Mutations in a minibinder against a bacterial antitoxin

The target was a bacterial antitoxin, with this sequence: MDALTYSYTRQHLTAVMDQVNEDRAPVLVTRQNGKPVVMMSLDDYNALEETAYLLRSPENARRLAASIEQLRRGGGQARELDEGNETPDAD

The starting binder had this sequence: MSIDDQKERAIEIYAEIQRIGPEKAKDDPMLAITLLLLKIAISRFFLHVKRGMDAGGHDALDQEKAQELGEEVMRLYDEFMNN

Backbone model:
């Protein structure tokens, strides 16, 4: 991620906004006397919102996991499902 | 790594960083920035694959772009977890 100073960003605001949108790459705007701020494209913001919505639903997350599991093995083998490939934390 | 494997991995990463990411990054602005970039990368990958599958499945999906997006997810995940 590119980091730009407040002074540079203020002087070149249009160019910075065009860069963020054209490159689809957020920039960090740094300030000496304040907390930094991230500038991102509206398209990226909307992508974050849509993804969070789709994956927040337990039903959508479950459907997606089930779909992937079907693709991996065609289902049915309990040993593979129970052992998992991630760190198994006990419930 | 196939697109289906990358999609499965991206979902796992998303769930993990939603669970541990805020605490890991709460006092580290650089990690907070990396976490944001990782979330954006996951979103781009997931929506690209979803859009391709909705439009016509494997034939409609731009496979090269999907591979690039999935690799960016993995790069940012490694960066986030190793710092």
């Amino acid at each position: 991620m590119d980091a730009l100073t407040y002074s540079y960003t203020r002087q070149h605001l249009t160019a910075v906004m065009d860069q963020v949108n054209e490159d689809r790459a957020p920039v960090l705007v740094t300030r000496q006397n304040g907390k930094p701020v991230v500038m991102m494209s509206l398209d990226d913001y909307n992508a974050l919102e849509e993804t969070a919505y789709l994956l927040r639903s337990p039903e959508n997350a479950r459907r997606l996991a089930a779909s992937i599991e079907q693709l991996r093995r065609g289902g049915g083998q309990a040993r593979e499902l129970d052992e998992g490939n991630e760190t198994p934390d006990a419930d | 790594m196939s697109i289906d494997d990358q999609k499965e991995r991206a979902i796992e990463i998303y769930a993990e960083i939603q669970r541990i990411g805020p605490e890991k990054a709460k006092d580290d602005p650089m990690l907070a920035i990396t976490l944001l970039l990782l979330k954006i990368a996951i979103s781009r990958f997931f929506l690209h694959v979803k859009r391709g599958m909705d439009a016509g499945g494997h034939d409609a999906l731009d496979q090269e772009k999907a591979q690039e997006l999935g690799e960016e997810v993995m790069r940012l995940y490694d960066e986030f977890m190793n710092n």

All structures and effects on binding described here were computed, not measured.

1. The model reported essentially unaltered binding for His58 to Pro. Neither residue made a lasting contact with the target from this binder loop, which may explain the tolerance, although the binder shifted position. The starting design was retained.

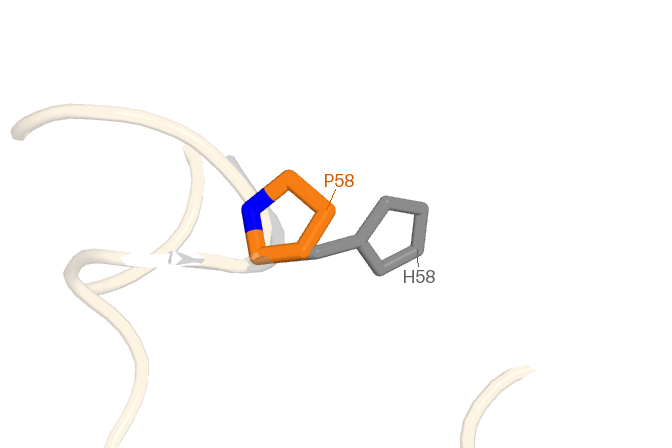
His58 to Pro, with the old binder laid onto the new pose, the old side chain gray and the new one orange; target residues, blue elsewhere, are too distant to be drawn. Here and below, any dashes link polar atoms that lie close in one sampled model; only those that persist from model to model count as bonds in the text.

2. When Ser43 to Ala was applied to the starting design, predicted binding stayed flat. Ser43, in the binder's second helix, lay against target Ala47 and Leu48 and hydrogen-bonded to Thr51. Alanine touched all three in a shifted pose, suggesting that a small residue could manage without the hydrogen bond. The mutation was not kept.

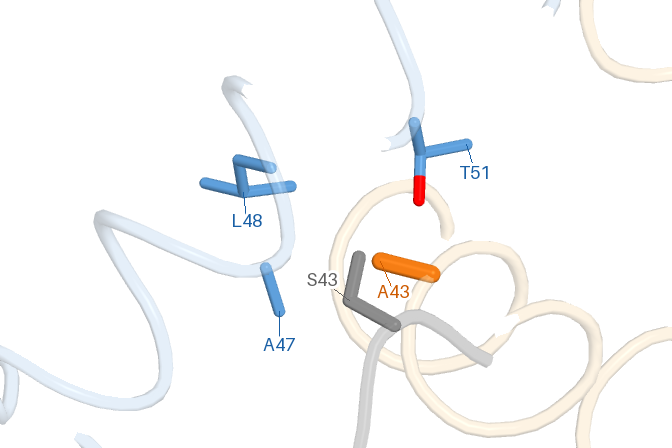
Ser43 to Ala, with target Ala47, Leu48 and Thr51.

3. With Asp4 to Ala and Ile33 to Leu introduced together, binding was predicted to improve. In the first helix, Asp4 had no stable partner, whereas alanine rested against target Leu71 and Arg72. In the second, position 33 exchanged target Met1 and Leu28 for Asp2 and Pro26. The binder moved: its Asp5 formed a salt bridge with target Arg72, its Lys7 hydrogen-bonded to Ser67 and its Pro29 met Pro36, while its Leu36 left Met40. Neither mutation was tested alone, so the credit belonged to the pair. This variant became the best design so far.

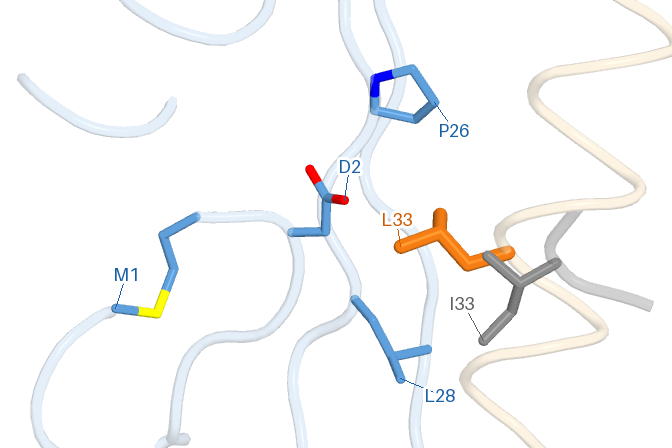
Ile33 to Leu, with target Met1, Asp2, Pro26 and Leu28.

4. For this binder, Arg44 to Leu hindered predicted binding and was dropped. The second-helix arginine had formed a salt bridge with target Asp44 and, despite their like charges, had lain against target Arg24 and hydrogen-bonded to its backbone. Leucine only grazed target Asp44 and Ala47, so the lost polar interactions probably mattered. Binder Met30 also parted from target Ala3, and binder His58 from Leu71.

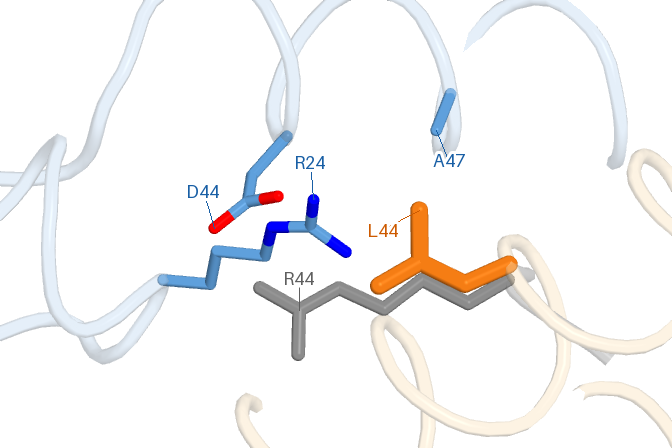
Arg44 to Leu, with target Arg24, Asp44 and Ala47.

5. The model reported greatly impaired binding for Ser43 to Asn. The variant could not be placed reliably on the target, leaving its contacts unknown. Since alanine had been tolerated, the space beside target Ala47, Leu48 and Thr51 was probably too tight for the larger amide.

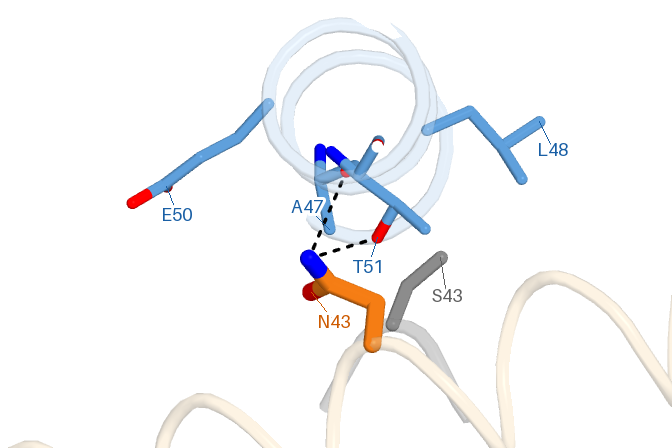
Ser43 to Asn, with target Ala47, Leu48, Glu50 and Thr51.

6. When Leu61 to Ala was applied, computed binding went down. This loop leucine had brushed target Leu71, and alanine made no lasting contact. The pose changed, separating binder Ala4 from target Leu71 and breaking the bonds from binder Asp5 and Lys7 to target Arg72 and Ser67. Leu61 may therefore have helped position its neighbours.

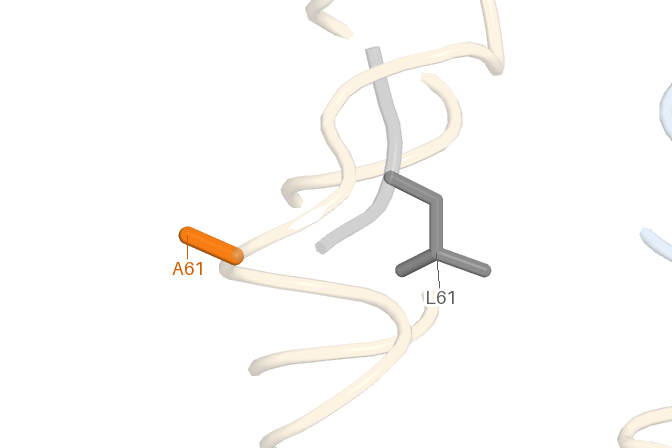
Leu61 to Ala, with the old binder laid onto the new pose and no target residue near enough to be drawn.

7. With Arg44 to Tyr and Leu47 to Tyr introduced into the second helix, binding was expected to weaken. Tyr44 touched target Asp44 and Ala47, but offered Asp44 a hydrogen bond in place of a salt bridge. Leu47 had rested on target Ala47 and Glu50, whereas Tyr47 only skimmed Glu50. Other contacts were both gained and lost, and the decline could not be assigned to either mutation.

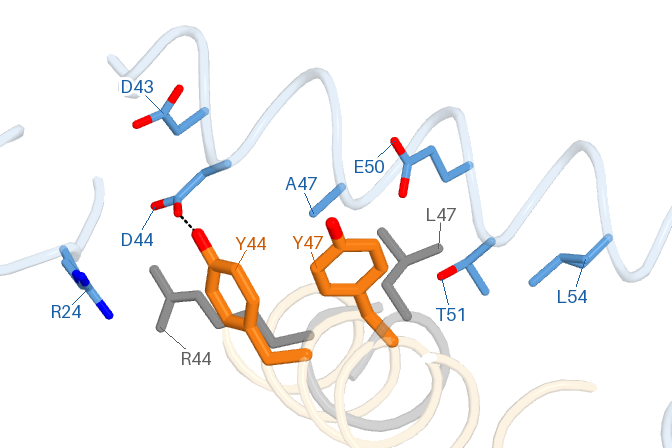
Arg44 to Tyr and Leu47 to Tyr, with target residues including Arg24, Asp44, Ala47 and Glu50.

8. For this binder, Phe46 to Arg severely hindered predicted binding. In the best design so far, this second-helix ring lay against target Thr51 and Leu55. The variant gave no trustworthy arrangement of the complex, but placing a charge against a largely nonpolar surface was a plausible cause.

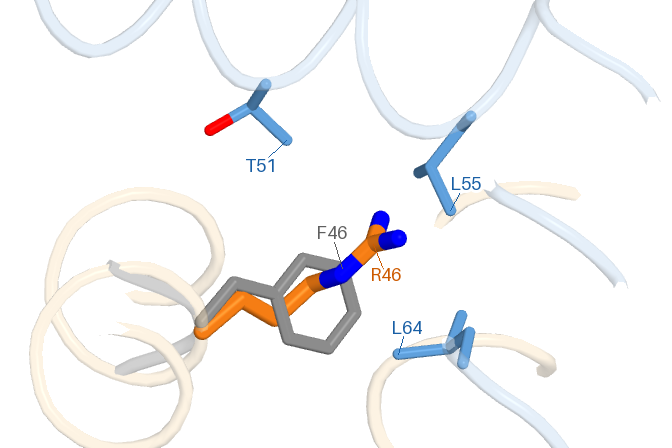
Phe46 to Arg, with the variant laid onto the earlier design's pose beside target Thr51, Leu55 and Leu64.

9. The model reported sharply impaired binding for Arg44 to Pro, and no dependable pose emerged. Proline could not replace arginine's bonds to target Asp44 and Arg24. It also lacks a backbone amide hydrogen and may have distorted the second helix, which would explain a heavier penalty than leucine incurred.

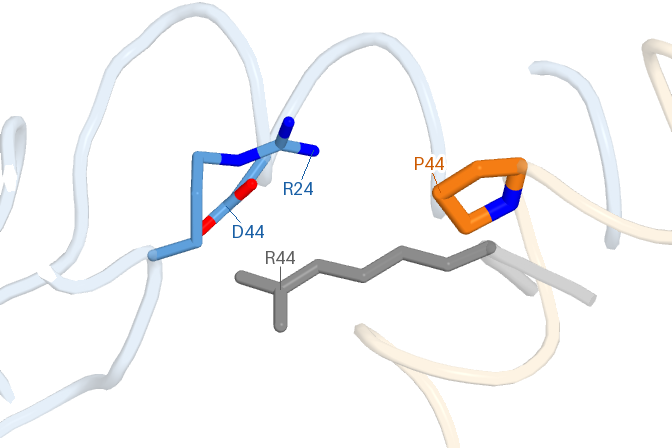
Arg44 to Pro, with target Arg24 and Asp44.

10. When Leu37 to Lys was applied, predicted binding went up substantially. Lysine preserved this second-helix position's contact with target Pro26 and added a salt bridge to target Asp2, while binder Leu36 regained target Met40. Its hydrocarbon stem apparently did leucine's work while its charged tip reached the acid. The mutation joined Ala4 and Leu33 in the best design so far.

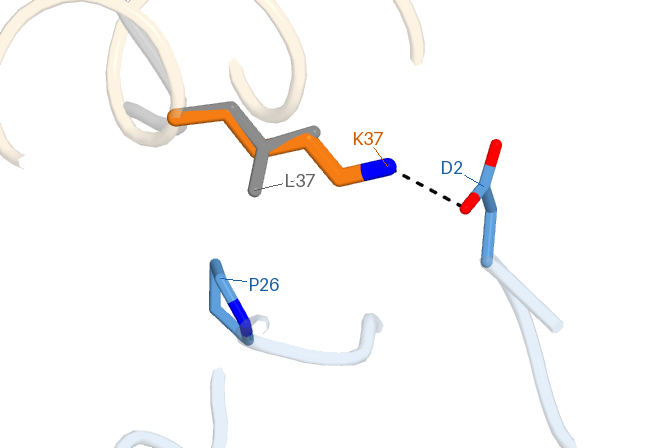
Leu37 to Lys, with target Asp2 and Pro26.

11. With Leu47 to Trp introduced, binding was predicted to weaken. Tryptophan kept leucine's contact with target Glu50 but lost target Ala47, and the salt bridge from binder Arg51 to Glu50 disappeared. Binder Ser43 traded contact with target Leu48 for a hydrogen bond to the Ala47 backbone, and binder Tyr14 reached target Thr51. The bulky ring seemed to disturb more than it contributed.

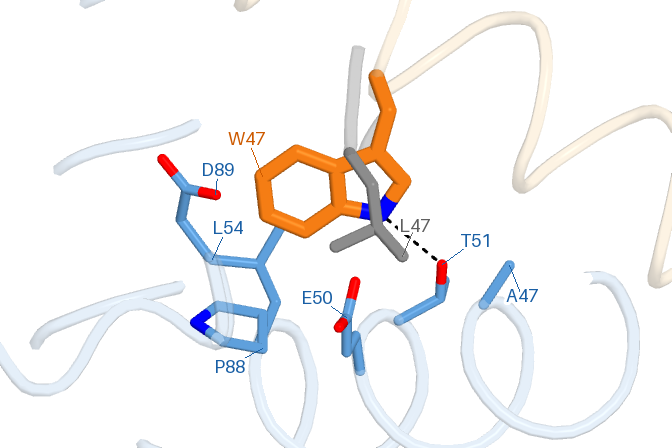
Leu47 to Trp, with target residues including Ala47, Glu50, Thr51 and Leu54.

12. For this binder, Ser43 to His combined with Arg44 to Leu strongly hindered computed binding. The original residues had bonded to target Thr51, Asp44 and Arg24, but the variant's placement was too uncertain to assign contacts. Leu44 alone had been unfavorable in an earlier design, and histidine may have added crowding at position 43, although its share was not isolated.

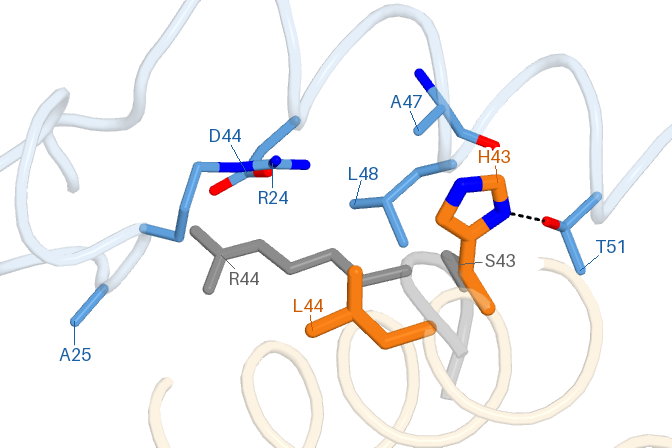
Ser43 to His and Arg44 to Leu, with target residues including Arg24, Asp44, Leu48 and Thr51.

13. The model reported improved binding for Lys7 to Ala. The first-helix lysine had touched target Leu64 and Ile68 and hydrogen-bonded to Ser67, whereas alanine kept only Ile68. Binder Met53 now met target Ser67, and binder Leu61 settled against target Leu71 as binder Val49 left it. The shorter side chain may have let its neighbours fit better. This variant became the best design so far.

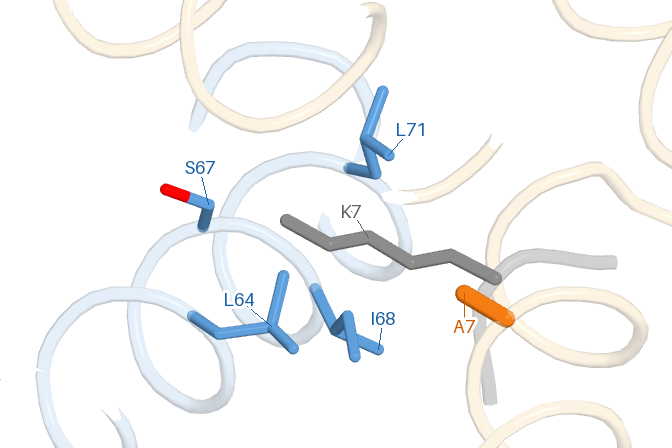
Lys7 to Ala, with target Leu64, Ser67, Ile68 and Leu71.

14. When Ile40 to Glu was applied, predicted binding fell steeply. Both side chains reached from the second helix to target Pro26, Met40, Asp44 and Leu48. Glutamate, however, put a negative charge among mostly nonpolar groups and close to Asp44. Repulsion and the cost of shedding water were the likely penalties.

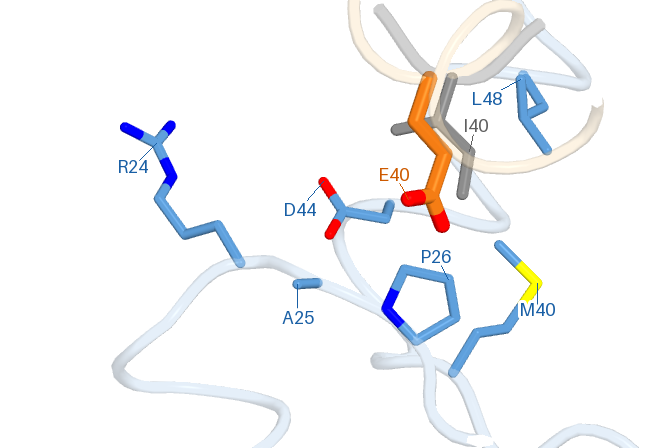
Ile40 to Glu, with target residues including Pro26, Met40, Asp44 and Leu48.

15. With Gln67 to Arg introduced, binding was expected to stay about the same. Neither side chain engaged the target consistently from the binder's third helix, and the mutation was not kept.

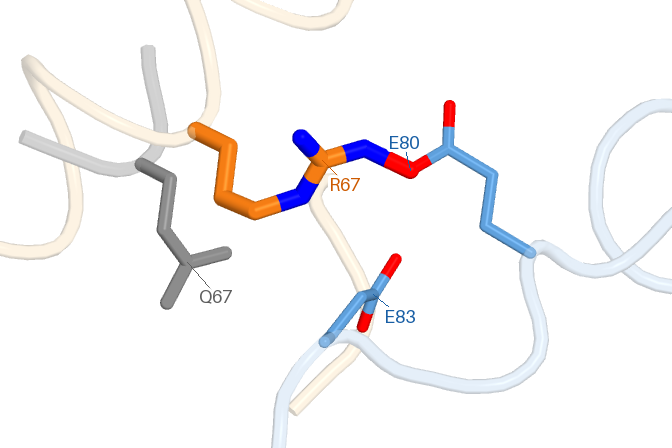
Gln67 to Arg, with target Glu80 and Glu83.

16. For this binder, Phe46 to Leu helped predicted binding and was kept. Phenylalanine had by now rested against target Leu55 and Leu64, which leucine touched only lightly, while binder Ile3 gained contact with target Leu71. Unlike arginine, leucine kept the site nonpolar, but the contacts did not clearly explain the gain.

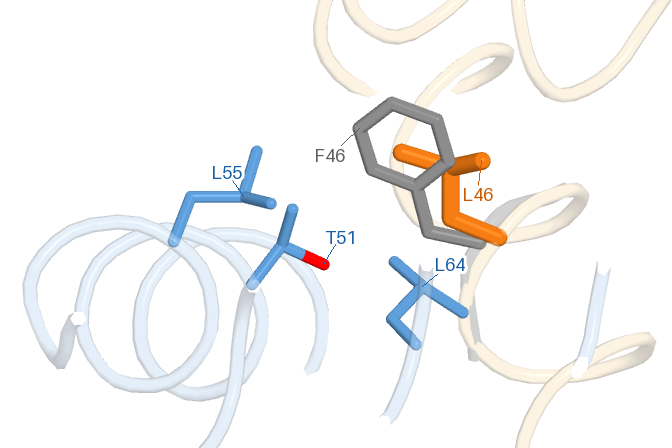
Phe46 to Leu, with target Thr51, Leu55 and Leu64.

The best design overall combined Asp4 to Ala, Lys7 to Ala, Ile33 to Leu, Leu37 to Lys and Phe46 to Leu. Its interface was confidently modelled, and it was predicted to bind far better than the start. Its sequence was: MSIADQAERAIEIYAEIQRIGPEKAKDDPMLALTLLKLKIAISRFLLHVKRGMDAGGHDALDQEKAQELGEEVMRLYDEFMNN

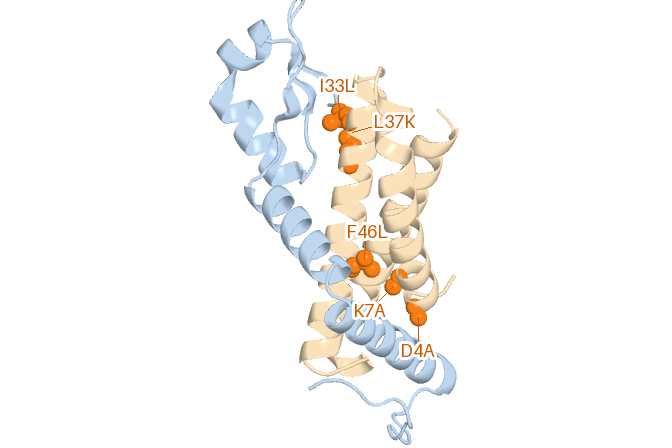
The whole final complex, with the target pale blue, the binder pale orange and side chains that differ from the start as orange spheres.

The predictions favored an interface carried largely by the binder's second helix, with nonpolar Ile40 against target Pro26, Met40 and Leu48, a small serine or alanine at 43, and leucines at 46 and 47. Charges suited the flanking sites: Lys37 paired with target Asp2, and Arg51 with target Glu50. Arg44 was preferred to every replacement tried, although its salt bridge to target Asp44 was absent from the final model.

Along the target helix from Leu64 to Arg72, the predictions favored alanine at binder position 7, leucine at 61, and alanine at 4, the last tested only together with Leu33. Binder Asp5 and Glu8 supplied acidic partners for target Arg72. The changes to avoid, by these predictions, were an acid at 40, larger residues at 43, proline or leucine at 44, arginine at 46, a bulky aromatic ring at 47 and a trimmed side chain at 61.